# Nanobody substitutions against an Arm DNA-binding domain-containing protein

Target, the Arm DNA-binding domain-containing protein from Bacteroidales: MATIKVKFRASSVEMKEGSLYYQVIHNRLARQVHTGYKLFPSEWDAGISEIVMDSGTEGGRRNYLLSVKTALAENLSRLRSIIAQQGCF

Starting nanobody binder, numbered sequentially: QVQLQESGGGLVQPGGSLRLSCAASGRILSTNNASWFRQAPGKEREFVAVALARSRKTFYADSVQGRFTVSRDDAKNTVYLQMNSLKPEDTAVYYCAILVIRSIPGIGLYWGQGTQVTVSS

Co-folded model of the target and the binder:
């Protein structure tokens, strides 16, 4: 059984973007896979593991955040399908 | 192992055009999203564009919206970035990146080596 979660790691440099990565737990071993996407800490809600877009998010930045959100959803959907195939049939 | 090779960079005048290519080994683009990033001297690598495999949607950074077009040719396993109306601010090394999802242990992010784009008069 495998577990996939989206995680965020803030930059150690104040006011810089942090990194989004997948945490893959498989056979009780954890592995981190970076997505290449970066967010400011205010754009991530760790409690629900979701991207935050509020009224202060400008149009171009909003489009970027939508692209990341959509890409993550597609990747997670594919990963969940792979897990279901391994556990079914 | 996945290998990515960018090409098509060069020196152009402001207002000019370039087309970048990223050839991937294996047949991975039909099922995996492909992205372009760039890194200017002294700056962090930043997102430029993404071509989603499933929804076929494309998204662009605000700074390039309307000037750049990302596309893919799944038969040639190649992703392209058409760059029009180039500005000096577009000067950077351009990288393609593909997050390959083959299986649970076979997930990984791959980067090309980059191609230099210089926009200068």
């Amino acid at each position: 059984m495998a577990t996939i979660k989206v995680k965020f790691r803030a930059s150690s440099v104040e006011m810089k973007e942090g990194s989004l990565y997948y945490q893959v737990i498989h056979n009780r071993l954890a592995r981190q896979v970076h997505t290449g996407y970066k967010l400011f800490p205010s754009e991530w809600d760790a409690g629900i593991s979701e991207i935050v877009m509020d009224s202060g998010t400008e149009g171009g930045r909003r489009n970027y955040l939508l692209s990341v959100k959509t890409a993550l959803a597609e990747n997670l959907s594919r990963l969940r399908s792979i897990i279901a195939q391994q556990g079914c049939f | 192992q996945v290998q990515l090779q960018e090409s098509g960079g060069g020196l152009v005048q402001p207002g000019g055009s370039l087309r970048l290519s990223c050839a991937a080994s294996g047949r991975i683009l039909s099922t995996n999203n492909a992205s372009w990033f760039r890194q200017a001297p002294g700056k962090e690598r930043e997102f430029v564009a993404v071509a989603l495999a499933r929804s076929r949607k494309t998204f662009y950074a605000d700074s390039v919206q309307g000037r750049f077009t990302v596309s893919r040719d799944d038969a040639k396993n190649t992703v392209y970035l058409q760059m029009n109306s180039l500005k000096p601010e577009d000067t950077a090394v351009y990288y393609c990146a593909i997050l390959v999802i083959r299986s649970i242990p076979g997930i990984g992010l791959y980067w090309g080596q980059g191609t230099q784009v210089t926009v200068s008069s």

All structures and binding changes here are computed predictions, unconfirmed by measurement.

## Trial 1: glycine in place of Ser103, valine in place of Pro105

Q: Binder Ser103 grazes target Ile82, and Pro105 makes a backbone hydrogen bond to target Arg31. Keep, cut or indifferent?

A: Indifferent; predicted binding is flat, so the starting design remains the running best. Gly103 still grazes Ile82, while Val105 loses the bond and brushes target His26. That bond may be dispensable.

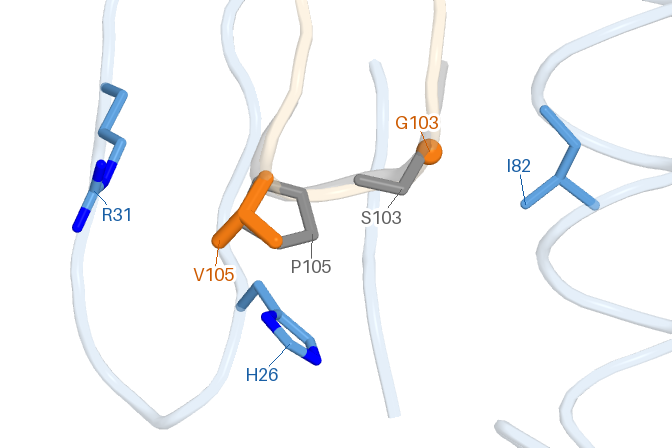
Gly103 and Val105 near target His26, Arg31 and Ile82, with old side chains gray, new ones orange and target residues blue. Dashes in these pictures mark polar contacts in a single prediction; the discussion ignores those that don't recur across predictions.

## Trial 2: isoleucine in place of Arg54, arginine in place of Gly108

Q: Binder Arg54 skims target Glu74 and Arg78, and Gly108 skims target Arg31 and Val33. Which way does predicted binding move?

A: It stays put, and neither substitution is kept. Ile54 rests against Glu74, and Arg108 finds no steady partner. Both positions seem peripheral.

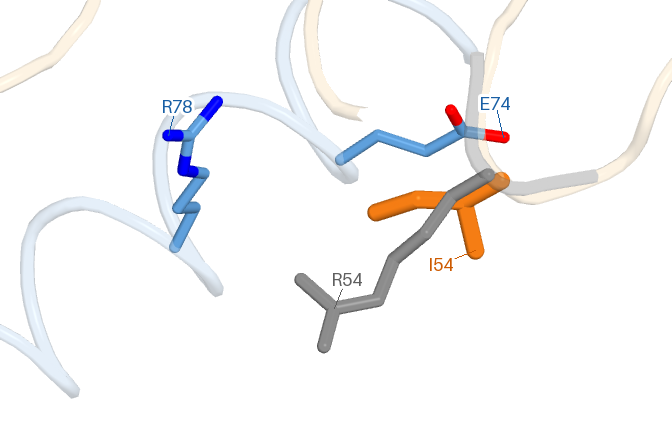
Isoleucine in place of Arg54, with target Glu74 and Arg78.

## Trial 3: tyrosine in place of Leu52

Q: Binder Leu52 lies against target Thr70, Ala71 and Glu74. Should the variant bind worse than the running best?

A: Yes, it is predicted to, so leucine stays. Tyr52 hydrogen-bonds to the backbone of target Ser67 but leaves Glu74. Hydrogen bonds from binder Ser55 to Glu74 and Thr31 to target Arg78 disappear, suggesting that the ring displaces the binder along this helix.

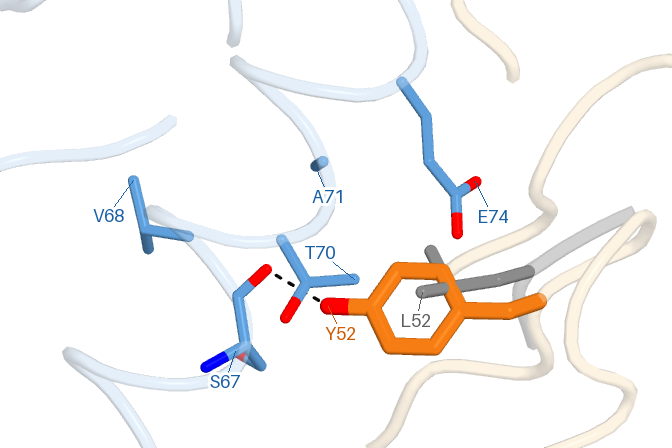
Tyrosine in place of Leu52, with target Ser67, Thr70, Ala71 and Glu74.

## Trial 4: aspartate in place of Ser35

Q: Binder Ser35 only brushes target Tyr37. Does this substitution weaken predicted binding?

A: It strengthens it, giving a new running best. Asp35 presses against Tyr37 and hydrogen-bonds to it. The longer side chain probably brings a good acceptor within reach of the tyrosine hydroxyl.

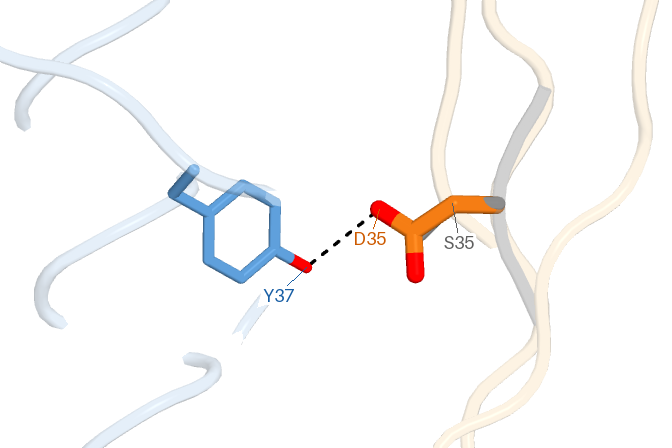
Aspartate in place of Ser35, with target Tyr37.

## Trial 5: isoleucine in place of Phe59

Q: Binder Phe59 covers target Leu66, Ser67 and Thr70. True or false: predicted binding changes very little?

A: False; it deteriorates, and the substitution is dropped. Of those contacts, Ile59 retains only Ser67. Branching close to the backbone may limit its reach along the helix.

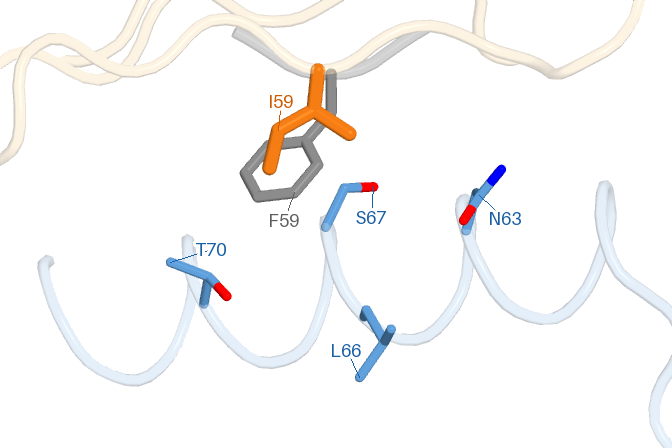
Isoleucine in place of Phe59, with target Leu66, Ser67 and Thr70.

## Trial 6: glutamate in place of Thr31, aspartate in place of Gly106

Q: Binder Thr31 leans on target Arg78, while Gly106 has no steady contact. Keep, cut or indifferent?

A: Keep; predicted binding improves, and both join the running best. Glu31 forms a salt bridge and a backbone hydrogen bond with Arg78, while Asp106 remains unpartnered. Binder Ile104 shifts its backbone bond from target Arg31 to Gln86. Charge pairing is a plausible cause, though neither substitution is tested alone.

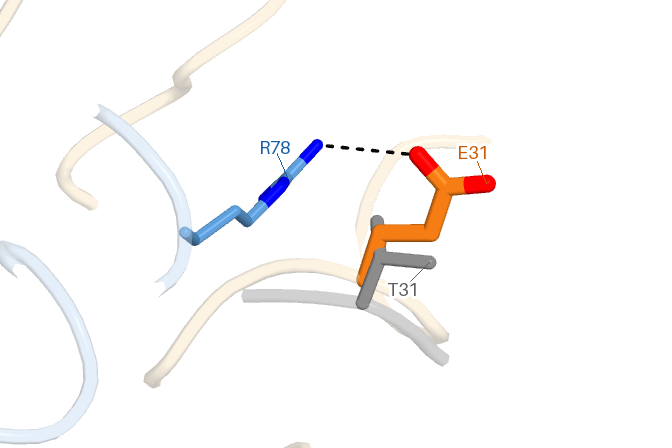
Glutamate in place of Thr31, with target Arg78.

## Trial 7: asparagine in place of Arg102, phenylalanine in place of Leu109

Q: Binder Arg102 grazes target Ile82, and Leu109 sits against target His34. In what direction, if any, does predicted binding move?

A: Downward, so both are discarded. Asn102 still grazes Ile82, and Phe109 spreads onto target Thr35 and Gly36. Binder Asn32 loses its hydrogen bond to target Arg78, but with other contacts gained, the cause is unclear.

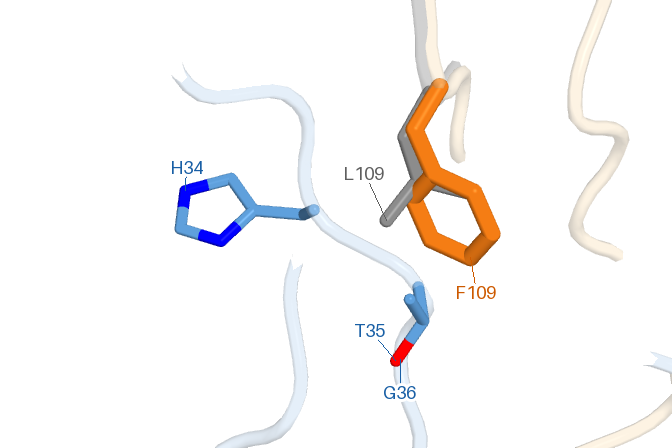
Phenylalanine in place of Leu109, with target His34, Thr35 and Gly36.

## Trial 8: arginine in place of Asn32, asparagine in place of Ser55

Q: Binder Asn32 hydrogen-bonds to target Arg78, and Ser55 to target Glu74. Should we expect worse binding?

A: Yes, far worse in the prediction; neither is kept. Arg32 puts positive charge beside Arg78, Asn55 hardly reaches Glu74, and binder Ile101 loses its backbone bond to Arg78. Repulsion may contribute, alongside the lost bonds.

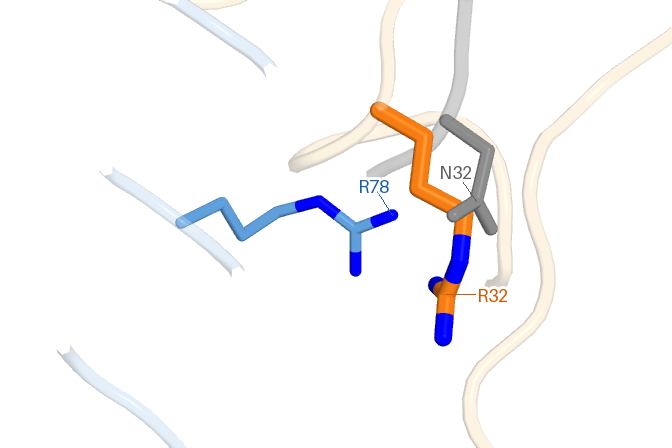
Arginine in place of Asn32, with target Arg78.

## Trial 9: arginine in place of Asn32, isoleucine in place of Leu99

Q: Binder Asn32 bonds to target Arg78, and Leu99 rests on target Tyr22. Is this variant a weaker binder?

A: Yes, it is predicted to be much weaker and is dropped. Ile99 keeps Tyr22 and adds target Leu79, but Arg32 again crowds Arg78, and binder Ile101 again loses its backbone bond. The repetition points toward Arg32 without isolating it.

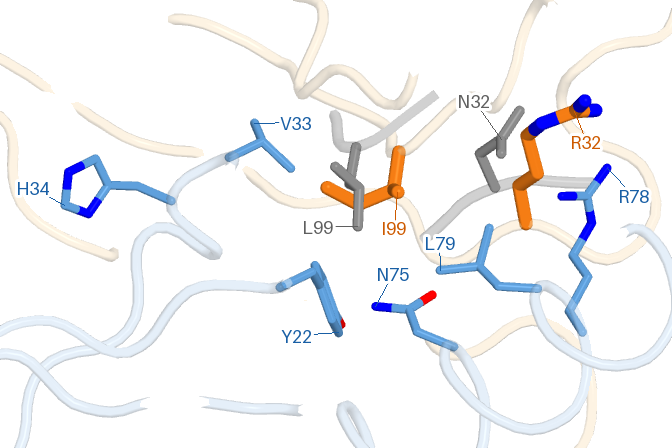
Ile99 and Arg32, with target Tyr22, Arg78 and Leu79.

## Trial 10: glutamine in place of Ile104

Q: Binder Ile104 touches target His26 and Ile83, and its backbone bonds to target Gln86. True or false: predicted binding hardly changes?

A: False; it worsens, so isoleucine stays. Gln104 only skims target Ile82 and Gln86. A polar amide probably suits this largely hydrophobic patch poorly, even though binder Asp106 gains a salt bridge with target Arg31.

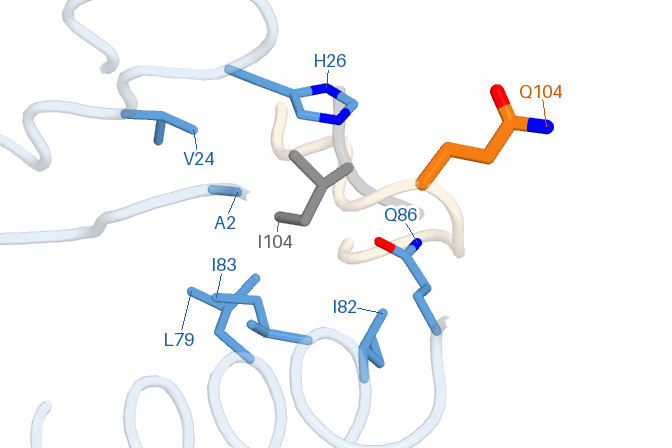
Glutamine in place of Ile104, with target His26, Ile82, Ile83 and Gln86.

## Trial 11: leucine in place of Phe59, asparagine in place of Ser103

Q: Binder Phe59 lies on target Ser67 and Thr70, while Ser103 brushes target Ile82 and Gln86. Keep, cut or indifferent?

A: Keep; computed binding improves, making this the running best. Both new residues preserve those contacts. Binder Phe47 gains target Ser67, and binder Asp62 hydrogen-bonds to target Asn63. Leucine may let these neighbors settle closer while, unlike isoleucine, still reaching Thr70, but Asn103 could also contribute.

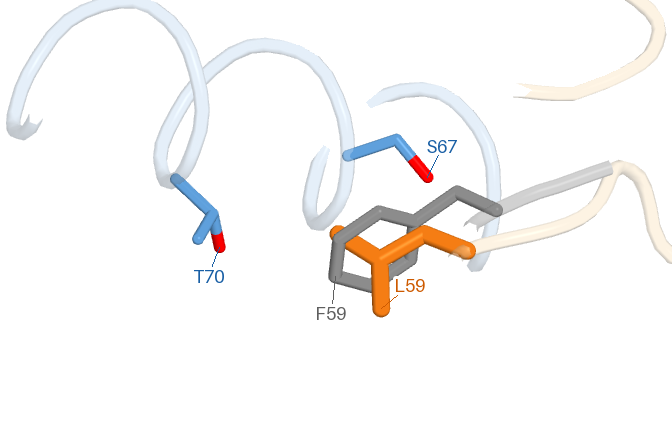
Leucine in place of Phe59, with target Ser67 and Thr70.

## Trial 12: arginine in place of Ile101

Q: Binder Ile101 nestles against target Asn75, Arg78 and Leu79, with a backbone bond to Arg78. Which way does predicted binding go?

A: Sharply downward, so isoleucine stays. Arg101 hydrogen-bonds to Asn75 and still touches the other two, but the backbone bond disappears. A positive charge likely fits badly between a leucine and another arginine.

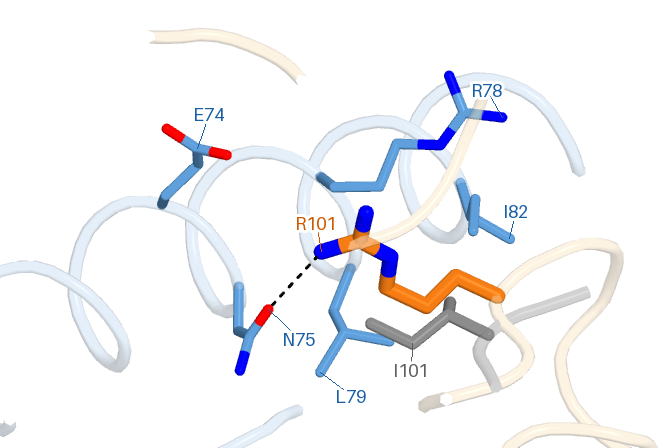
Arginine in place of Ile101, with target Asn75, Arg78 and Leu79.

## Trial 13: tyrosine in place of Leu99

Q: Binder Leu99 rests on target Tyr22. Should this variant bind worse than the running best?

A: Yes, far worse by prediction, so it is discarded. Tyr99 keeps Tyr22 and adds target Thr35, while binder Leu109 loses target His34. The ring may be too bulky here.

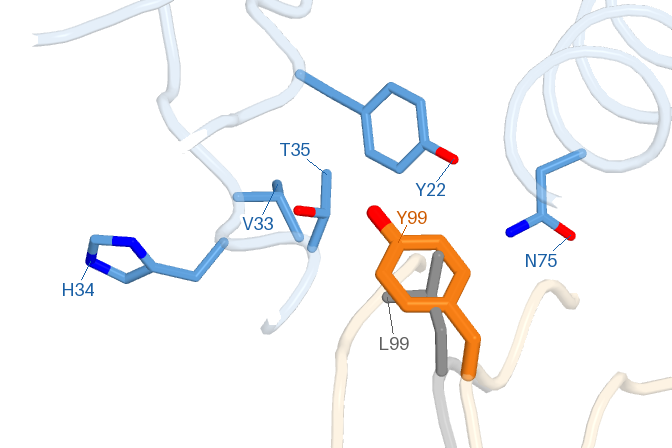
Tyrosine in place of Leu99, with target Tyr22, His34 and Thr35.

## Trial 14: leucine in place of Asn33, asparagine in place of Ile104

Q: Binder Asn33 skims target Ala71, Glu74 and Asn75; Ile104 holds target Ile83 and Gln86. Is predicted binding weakened?

A: Yes, greatly, and neither is kept. Leu33 settles on Ala71 and Asn75, but Asn104 has no steady contact, and binder Ile107 leaves target Leu79. This echoes the glutamine result at 104, though Leu33 may share responsibility.

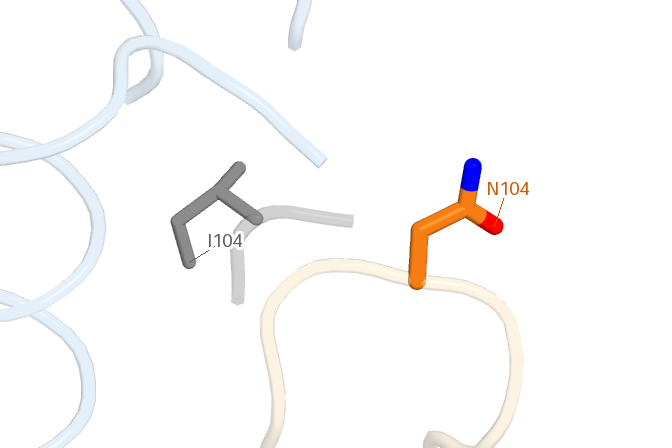
Asparagine in place of Ile104, with the old binder laid onto the new pose and no target residue near enough to draw.

## Trial 15: tyrosine in place of Asn32, aspartate in place of Asn33

Q: Binder Asn32 bonds to target Arg78, and Asn33 skims target Ala71, Glu74 and Asn75. True or false: predicted binding changes little?

A: False; it deteriorates greatly, and both are dropped. The variant cannot be placed reliably on the target, so no contacts can explain the result.

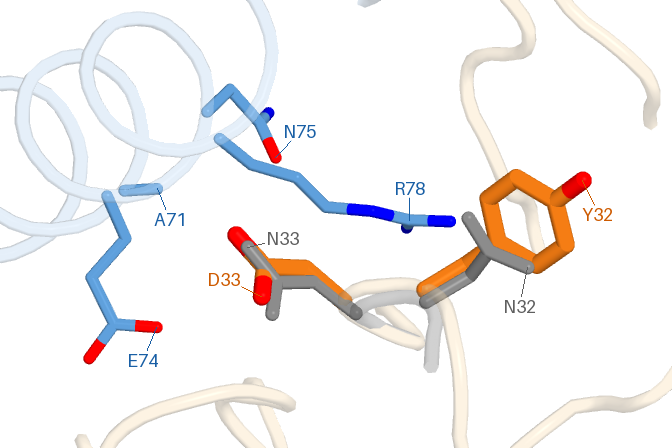
Tyr32 and Asp33 laid onto the earlier design's pose, with target Ala71, Glu74, Asn75 and Arg78.

## Trial 16: lysine in place of Asn33, lysine in place of Arg54

Q: Binder Asn33 lightly touches target Ala71, Glu74 and Asn75, while Arg54 hydrogen-bonds to target Ser77. Keep, cut or indifferent?

A: Indifferent; predicted binding is flat, and the running best stands. Lys33 hydrogen-bonds to target Tyr37, and Lys54 trades Ser77 for a backbone bond to Glu74. Gains and losses may cancel.

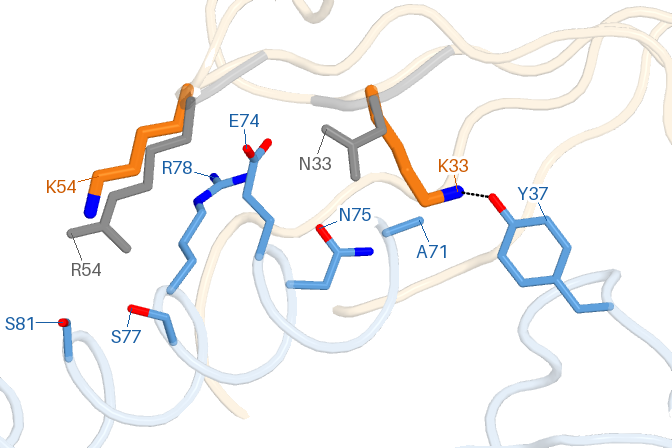
Lys33 and Lys54, with target Tyr37, Ala71, Glu74 and Ser77.

## Trial 17: leucine in place of Ser55

Q: Binder Ser55 bonds to target Glu74 through both backbone and side chain. Where does predicted binding move?

A: It stays about level, and serine remains. Leu55 keeps the backbone bond and lies against Glu74, which gains a hydrogen bond from binder Asn33. The hydroxyl appears replaceable.

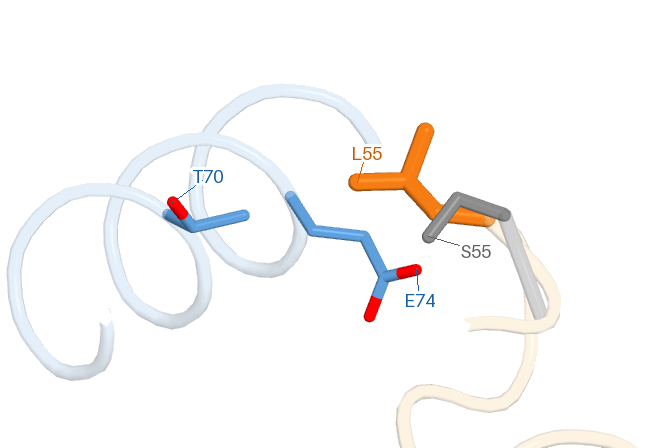
Leucine in place of Ser55, with target Thr70 and Glu74.

## Trial 18: alanine in place of Leu59, serine in place of Ile107

Q: Binder Leu59 covers target Ser67 and Thr70, and Ile107 meets target Leu79. Should we expect worse binding?

A: Yes, far worse in the prediction, so both are dropped. Ala59 touches target Asn63 instead, and Ser107 merely grazes target Val33 and Leu79. Both shed hydrophobic bulk, so either could be responsible.

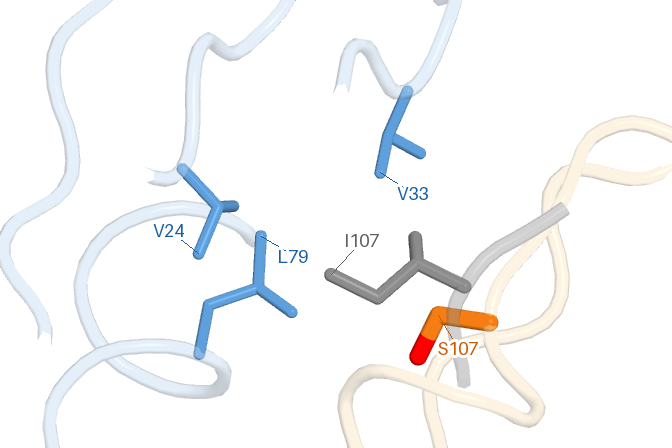
Serine in place of Ile107, with target Val24, Val33 and Leu79.

## The overall best design

The design from trial 11 carries Glu31, Asp35, Leu59, Asn103 and Asp106. It is predicted to bind far better than the start, with a confidently modelled interface.

Final sequence: QVQLQESGGGLVQPGGSLRLSCAASGRILSENNADWFRQAPGKEREFVAVALARSRKTLYADSVQGRFTVSRDDAKNTVYLQMNSLKPEDTAVYYCAILVIRNIPDIGLYWGQGTQVTVSS

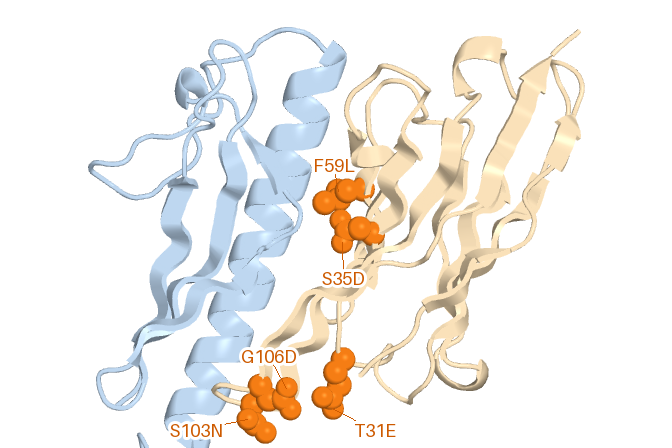
The final complex, with the target pale blue, the binder pale orange and substituted side chains as orange spheres.

## What this target wants

The predictions favor medium-sized aliphatic side chains on the binder. Leu52 and Leu59 cover the target helix from Ser67 to Glu74, Leu99 meets target Tyr22, and Ile101, Ile104 and Ile107 cover target Leu79 and Ile83.

They also favor well-placed polar partners: binder Asp35 for target Tyr37, and probably Glu31 and Asn32 for target Arg78. Binder positions 54 and 55 appear more tolerant.

The predictions argue against positive charge beside target Arg78, tyrosine at binder positions 52 or 99, and polar amides at 104. At 59, they disfavor side chains that fail to reach target Thr70.